Biochemist: A phenylalanine sits on a strand of our target, a bacterial HicB-like antitoxin domain, near a helix rich in leucine and isoleucine. The binder is an antibody Fv, numbered sequentially along each chain.

The target is: MKTINVEIWKSEKFYIAKCLEYSNCFTQGKTIEETIRNIKEVIYLILNIKKPKLNIILKDSLVEAL

The starting design is: VH: QVQLVQSGAEVKKPGASVKVSCKASGYTFTNYTDHWVRQAPGQGLEWMGYIVMYIDLIEYNQKFKDRVTMTRDTSTSTVYMELSSLRSEDTAVYYCARLELLKDYVLYWGQGTLVTVSS VL: DVVMTQSPLSLPVTLGQPASISCRSSQSLQYSNGVNFLHWFQQRPGQSPRRLIYKASNRDSGVPDRFSGSGSGTDFTLKISRVEAEDVGVYYCSQELQLPYTFGGGTKVEIK

Here is the predicted structure of the unmutated complex.
């Protein structure tokens, strides 16, 4: 099973997730947990991977806000 | 059902700019990408780029990068495509298309906006 | 840019008979997970395009089952098992693997 790299950061109102393996693979959520659930669904719809193994990469803006 | 309504036809002179709007109506709480595609008279389809309504993510076709600007207004659920330094070969119907990324992977199209560039 | 080549450019068909449209890409459209990022669109006269098939073989909702897509890598086919009058229009393949996304030149389907 191929690991999917997902970057997560905070924008003005939402957390954003973008997978690195495909350019049109992103989502948003109100919490980090919701955002992770949403990106798994997007990965399934785009890449046909039902239970993706994720490597979560927190971007500098999210790290600084914590 | 989502419906995309575009601004009306435009006639422009070479060197001018045009800004086409695409407004979503109906229920759209899913994540999506808004694409712009143009079609010159009697010709095929050409992808111009996409913009995401709720995040700062835009991809342009490099052919247009110096002349195209895509923007959004989240308060009105509207995306915009502006093409500058117009030439006669920019005469085309400009379509917006929305790809919803959650639930059904559905693609919606606007009705198209004819932009005519003539001297 | 990935070049998409369709054949034939013009396809006159008899009602009720099958039709077949070919699309060939200059580079493989198969992603590393095996998914082919090749889509088929229909544009009826005077209308916006409509996606029929996504990811080579998946029919969009509301698309009749007489439409089917097949192929992988660089060679793809759209088939209409029994052409109906409403199938008149121009059909485009497109790729969504590599930026910029590109379309084939189109195949015009007409009733003879």
């Amino acid at each position: 099973m191929k690991t999917i790299n997902v970057e997560i950061w905070k924008s003005e109102k939402f957390y954003i997730a973008k997978c690195l393996e495909y350019s049109n693979c992103f989502t948003q959520g109100k919490t980090i947990e919701e955002t992770i659930r949403n990106i798994k669904e997007v990965i399934y719809l785009i890449l046909n991977i039902k239970k993706p193994k994720l490597n979560i990469i927190l971007k500098d803006s999210l790290v600084e806000a914590l | 059902q989502v419906q995309l309504v575009q601004s009306g036809a435009e006639v422009k002179k070479p060197g001018a700019s045009v800004k086409v709007s695409c407004k979503a109506s109906g229920y759209t709480f899913t994540n999506y990408t808004d694409h712009w595609v143009r079609q010159a008279p009697g010709q095929g389809l050409e992808w111009m780029g996409y913009i995401v309504m709720y995040i700062d993510l835009i991809e342009y076709n490099q052919k247009f990068k110096d002349r195209v600007t895509m923007t959004r207004d989240t308060s009105t659920s509207t995306v915009y495509m502006e093409l500058s330094s117009l030439r006669s070969e920019d005469t085309a119907v400009y379509y917006c298309a929305r790809l919803e990324l959650l639930k059904d992977y559905v693609l919606y199209w606007g009705q198209g906006t004819l932009v005519t560039v003539s001297s | 840019d990935v070049v998409m080549t369709q054949s034939p450019l013009s396809l006159p068909v008899t009602l009720g008979q099958p039709a077949s449209i070919s699309c060939r890409s200059s580079q493989s459209l198969q992603y590393s997970n095996g998914v082919n990022f090749l889509h088929w669109f229909q544009q009826r006269p005077g209308q916006s395009p409509r996606r029929l098939i996504y990811k080579a073989s998946n029919r969009d909702s509301g698309v009749p089952d007489r439409f089917s897509g097949s192929g992988s890598g660089t060679d793809f086919t759209l088939k209409i098992s029994r052409v109906e009058a409403e199938d008149v229009g121009v059909y485009y393949c497109s790729q969504e693997l590599q930026l910029p996304y590109t379309f084939g030149g189109g195949t015009k389907v007409e009733i003879k």

Structural biologist: Nothing here is measured; the structures are predicted, and every statement about binding is inferred from them.

Biochemist: What do VH Y50S, VH L102H and VL V35Q do?

Structural biologist: The starting design has no reliable pose, so the old residues have no assignable contacts. This candidate is predicted to weaken binding. It also lacks a clear pose, leaving the cause unknown.

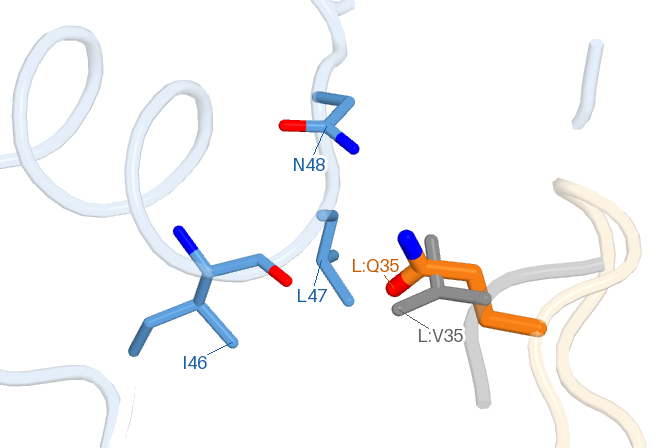
VL V35Q beside target Ile46, Leu47 and Asn48, with old side chains gray, new ones orange and target residues blue. In every panel, a dashed line is a polar contact in that particular model; the description keeps to bonds found in a majority of the models.

Biochemist: And VH Y54K with VH I55L?

Structural biologist: Neither CDR-H2 residue has a known partner yet. The pair is predicted to diminish binding, again without a dependable structure to explain why.

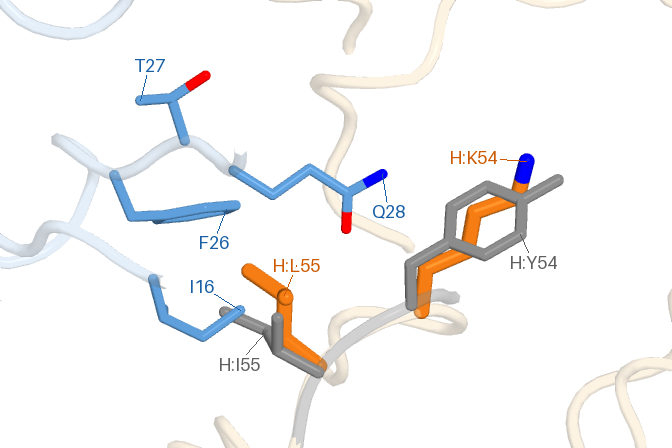
VH Y54K and I55L near target Ile16, Phe26, Thr27 and Gln28.

Biochemist: What about VH L101F, VH K103H and VL F37M?

Structural biologist: Their original contacts are likewise unknown. Together they are predicted to strengthen binding, giving the best design so far. A pose emerges: VH Phe101 lies against target Asn24, Phe26 and Val42, and VH His103 hydrogen-bonds to target Glu41, while VL Met37 has no steady partner. The ring may anchor CDR-H3 on hydrophobic surface, though the substitutions share the credit.

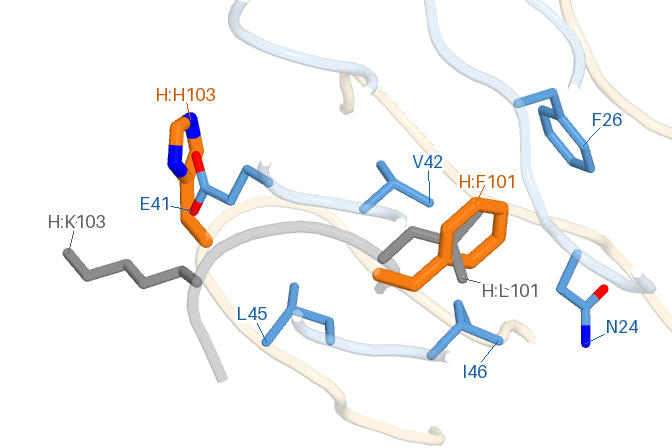
VH L101F and K103H with target Asn24, Phe26, Glu41, Val42, Leu45 and Ile46.

Biochemist: Building on that, what does VL E96D do?

Structural biologist: The CDR-L3 glutamate hydrogen-bonds to target Asn24. Shortening it is predicted to boost binding, so it stays. Aspartate bonds to target Tyr22, and VH Thr30 and Tyr50 gain hydrogen bonds to target Gln28 and the Ser23 backbone, though some packing is lost elsewhere. The shorter acid probably seats the Fv better against this loop.

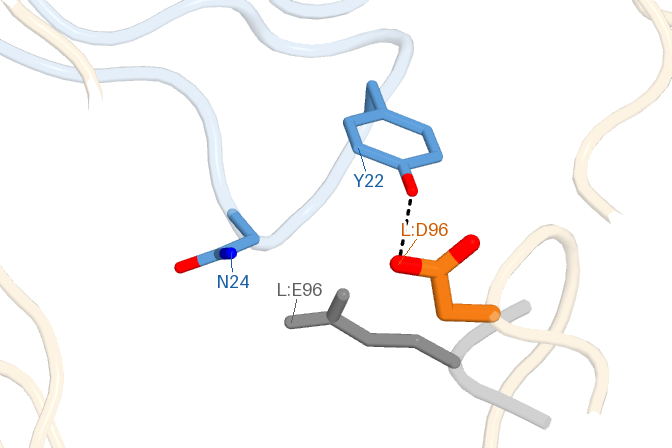
VL E96D with target Tyr22 and Asn24.

Biochemist: How do VH D104L and VL D96F fare?

Structural biologist: VH Asp104 only grazes target Leu45, while VL Asp96 bonds to target Tyr22. The candidate is predicted to weaken binding sharply, and the pose becomes unreliable. Phenylalanine cannot supply the carboxylate's hydrogen bonds, but either substitution could be responsible.

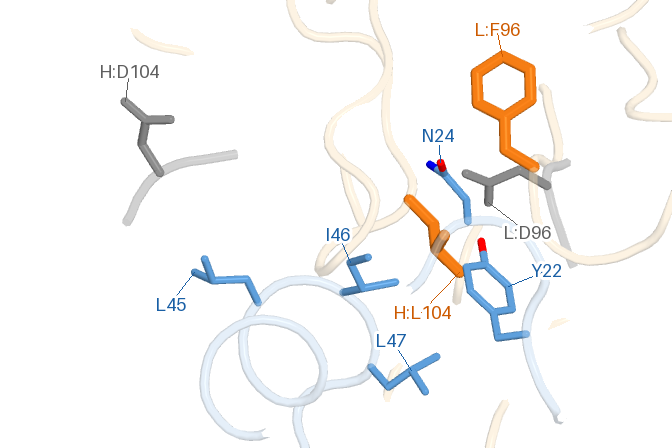
VL D96F and VH D104L laid onto the earlier pose, with target Tyr22, Asn24, Leu45, Ile46 and Leu47.

Biochemist: And VH F101L alone?

Structural biologist: The ring contacts target Phe26, Val42 and Ile46. Restoring leucine is predicted to diminish binding. It keeps the helix contacts but misses target Phe26, suggesting that phenylalanine earns its place by bridging helix and strand.

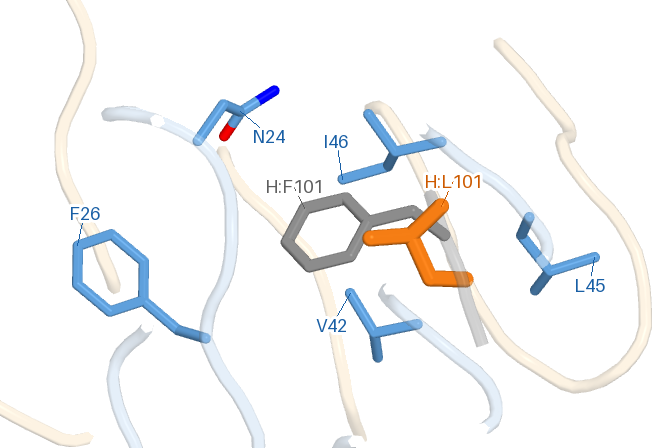
VH F101L with target Asn24, Phe26, Val42, Leu45 and Ile46.

Biochemist: What happens with VH E100D?

Structural biologist: This glutamate has no steady target contact. Even so, the substitution is predicted to weaken binding greatly, and no trustworthy pose remains. The contacts don't explain it.

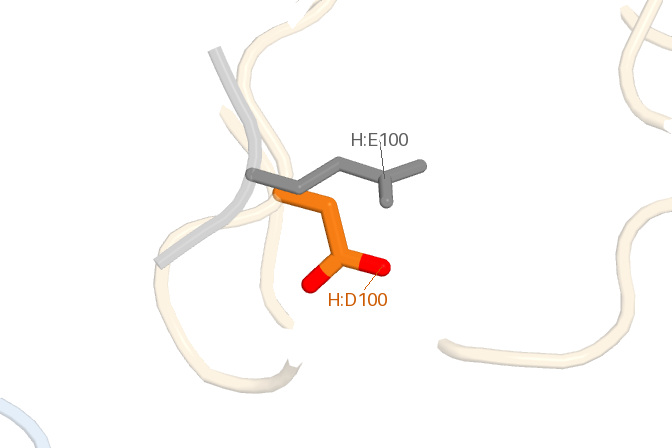
VH E100D, with no target residue close enough to draw.

Biochemist: What about VH F101Y with VH L102E?

Structural biologist: VH Phe101 makes that bridge, and VH Leu102 rests against target Asn38 and Glu41. The pair is predicted to diminish binding. In a shifted pose, tyrosine touches target Asn24 and Phe26 but leaves the helix, and glutamate finds no steady partner. A salt bridge from VH Glu59 to target Lys18 appears, while hydrogen bonds to the strand disappear. Added polarity may suit the helix face poorly.

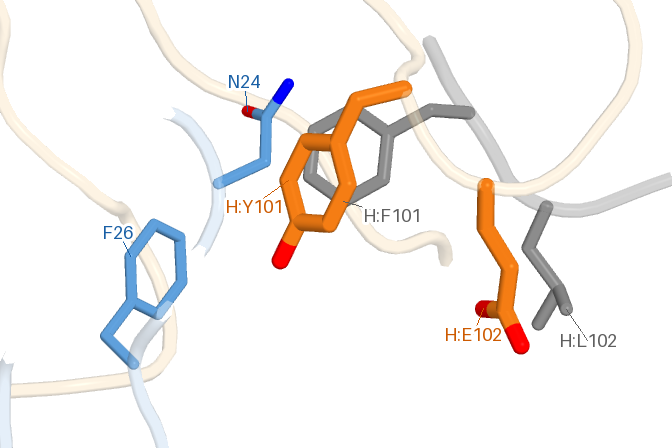
VH F101Y and L102E with target Asn24 and Phe26, the old binder laid onto the new pose.

Biochemist: And VL K55I with VL L99S?

Structural biologist: VL Lys55 hydrogen-bonds to target Asn48 and the Leu45 backbone; VL Leu99 brushes target Ser23. These substitutions are predicted to weaken binding severely, leaving the pose uncertain. Losing the amine at the helix end is a plausible cause, though it isn't isolated.

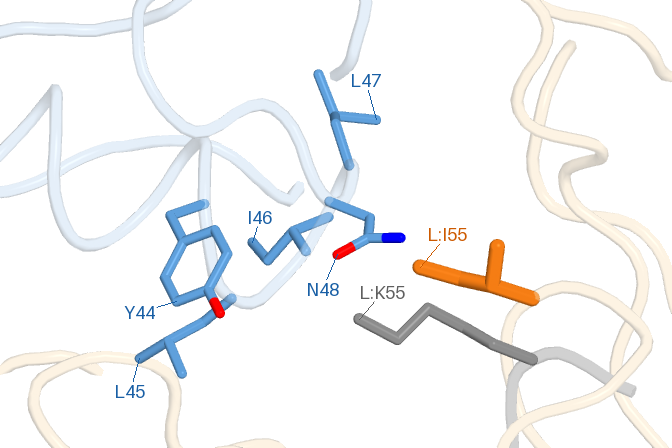
VL K55I with target Tyr44, Leu45, Ile46, Leu47 and Asn48.

Biochemist: What does VL D96L do?

Structural biologist: It replaces the aspartate bonded to target Tyr22. This alone is predicted to diminish binding greatly, with no reliable pose. Leucine is similar in shape, so the missing carboxylate probably matters.

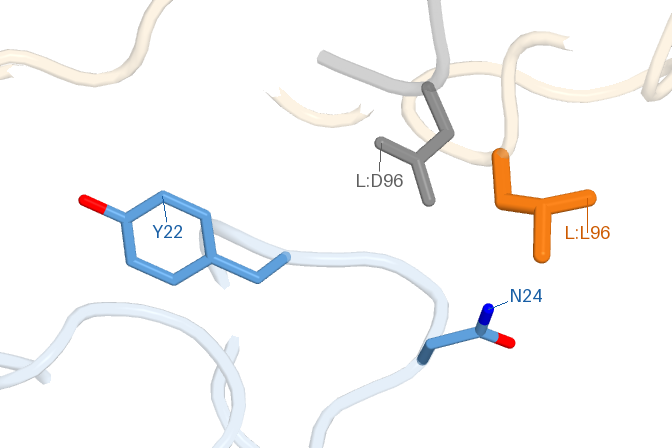
VL D96L with target Tyr22 and Asn24.

Biochemist: How about VH L99S and E100D together with VL Y31F and V35L?

Structural biologist: VH Leu99 skims target Asn24, and VH Glu100 has no steady partner. In CDR-L1, VL Tyr31 contacts target Glu21 and Leu47, and VL Val35 contacts target Leu47 and Asn48. The combination is predicted to strengthen binding and becomes the best design so far.

VL Phe31 adds target Tyr22, VL Leu35 keeps target Leu47, and neither new VH residue makes steady contact. The pose shifts, with VH Thr30 and Asn31 losing hydrogen bonds to the strand as VH Tyr54 and Ile55 engage it. Better hydrophobic packing may contribute, but no substitution is isolated. VH E100D, so costly alone, is carried along, so context apparently matters.

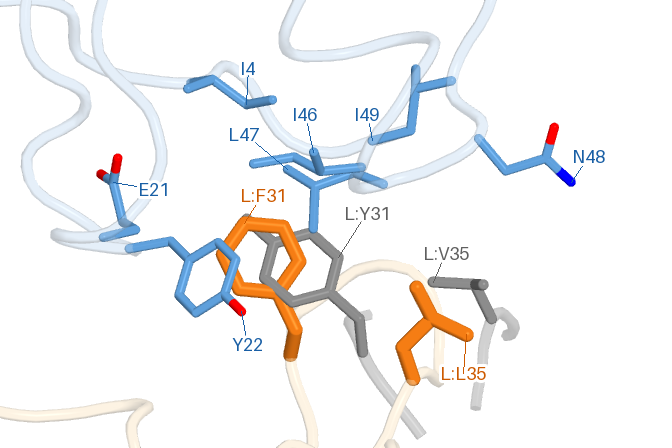
VL Y31F and V35L with target Ile4, Glu21, Tyr22, Ile46, Leu47, Asn48 and Ile49.

Biochemist: And VL D96T?

Structural biologist: The aspartate now hydrogen-bonds to target Asn24. Threonine is predicted to weaken binding drastically, and the pose is no longer dependable. A hydroxyl seems a poor substitute for the acid's charge or reach.

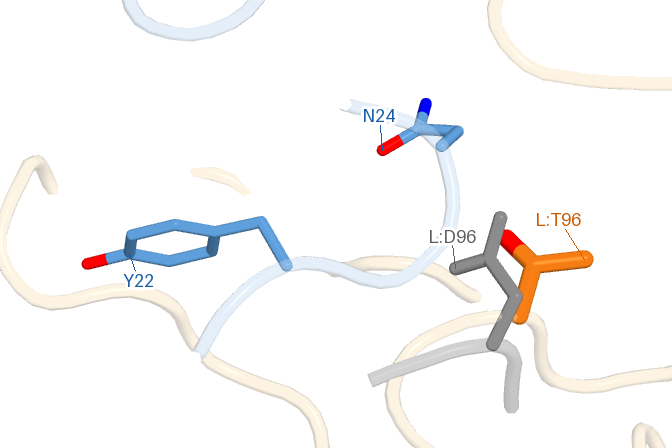
VL D96T with target Tyr22 and Asn24.

Biochemist: What about VH Y54F?

Structural biologist: The tyrosine's contact is a backbone hydrogen bond with target Gln28. The substitution is predicted to leave binding essentially unchanged and isn't kept. Phenylalanine preserves that bond, so the hydroxyl looks dispensable.

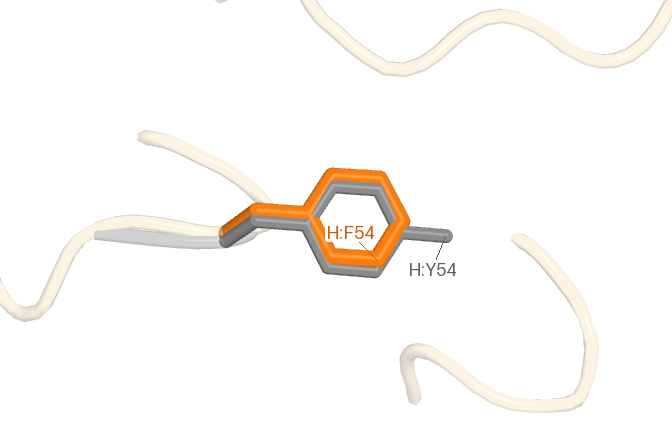
VH Y54F, with no target residue close enough to draw.

Biochemist: How do VH Y105G and VL N33D fare?

Structural biologist: VH Tyr105 scarcely reaches target Asn24. VL Asn33 lies against target Met1 and Ile49 and bonds to the Leu47 backbone. The pair is predicted to boost binding, and both are carried forward. Neither new residue touches the target steadily, so the contacts leave the gain unexplained.

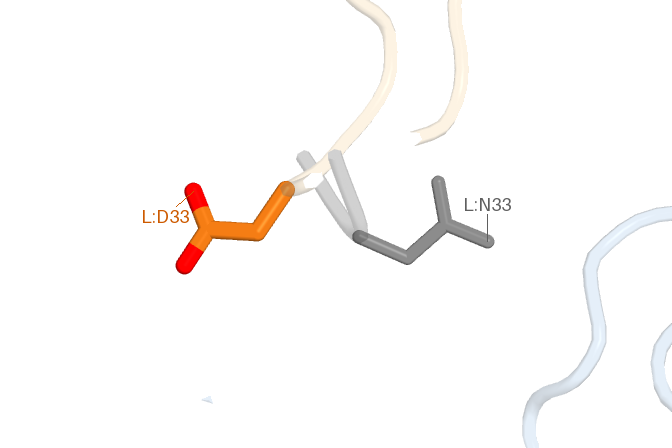
VL N33D, the old binder laid onto the new pose, with no target residue close enough to draw.

Biochemist: And VH Y50R with VL L97S?

Structural biologist: VH Tyr50 hydrogen-bonds to the backbone of target Ser23, and VL Leu97 lightly touches target Glu21 and Tyr22. This candidate is predicted to diminish binding. Arginine keeps that bond and adds target Asn24 and Phe26, while serine pairs backbones with target Ser23. However, arginine brings positive charge close to target Lys18, and VL Lys55 loses its bond to the target Ile46 backbone. Repulsion and lost contacts may outweigh the additions.

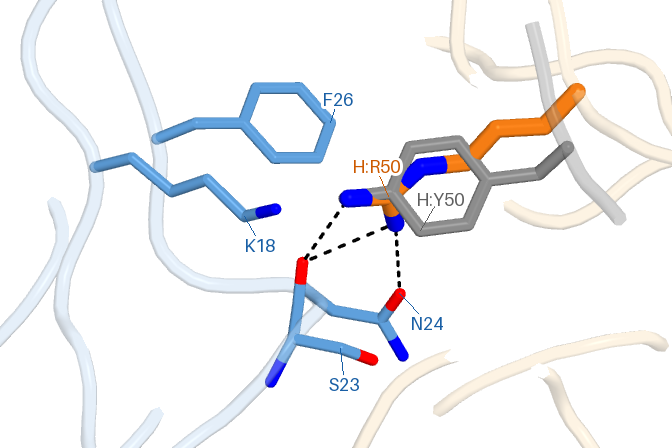
VH Y50R with target Lys18, Ser23, Asn24 and Phe26.

Biochemist: Which design comes out best overall?

Structural biologist: The candidate that adds VH Y105G and VL N33D. It also carries VH L99S, E100D, L101F and K103H, and VL Y31F, V35L, F37M and E96D. It has a confident modelled interface and is predicted to strengthen binding greatly over the start.

Its sequence is: VH: QVQLVQSGAEVKKPGASVKVSCKASGYTFTNYTDHWVRQAPGQGLEWMGYIVMYIDLIEYNQKFKDRVTMTRDTSTSTVYMELSSLRSEDTAVYYCARSDFLHDGVLYWGQGTLVTVSS VL: DVVMTQSPLSLPVTLGQPASISCRSSQSLQFSDGLNMLHWFQQRPGQSPRRLIYKASNRDSGVPDRFSGSGSGTDFTLKISRVEAEDVGVYYCSQDLQLPYTFGGGTKVEIK

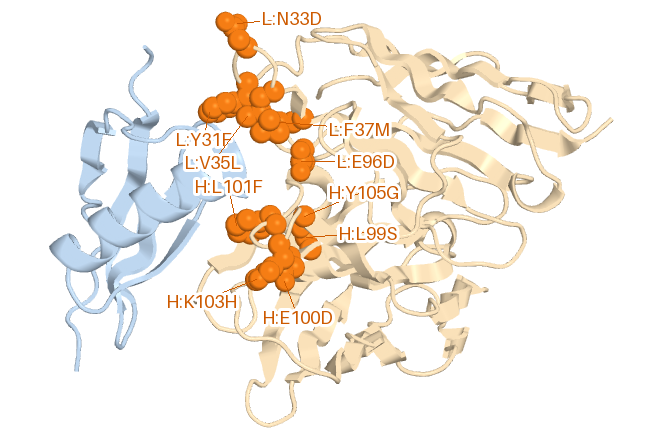
The final complex, with target pale blue, binder pale orange and side chains that differ from the start as orange spheres.

Biochemist: So what does this target want?

Structural biologist: The predictions most clearly favor phenylalanine at VH 101, spanning target Phe26, Val42 and Ile46, and aspartate at VL 96, bonding to target Tyr22 and Asn24.

Other preferences rest on modelled contacts or combined substitutions. Hydrophobic VH Val52, Ile55 and Leu57 surround target Phe26, VH Leu102 meets target Leu45, and VL Phe31 and Leu35 cover target Leu47. Among the polar partners, VH Tyr50 bonds to the target Ser23 backbone, VL Lys55 bonds to the target Ile46 backbone, and VH Glu59 pairs with target Lys18.

The predictions argue against leucine at VH 101 and uncharged replacements at VL 96. More tentatively, they disfavor added polarity at VH 101 and 102, losing VL Lys55, and positive charge beside target Lys18.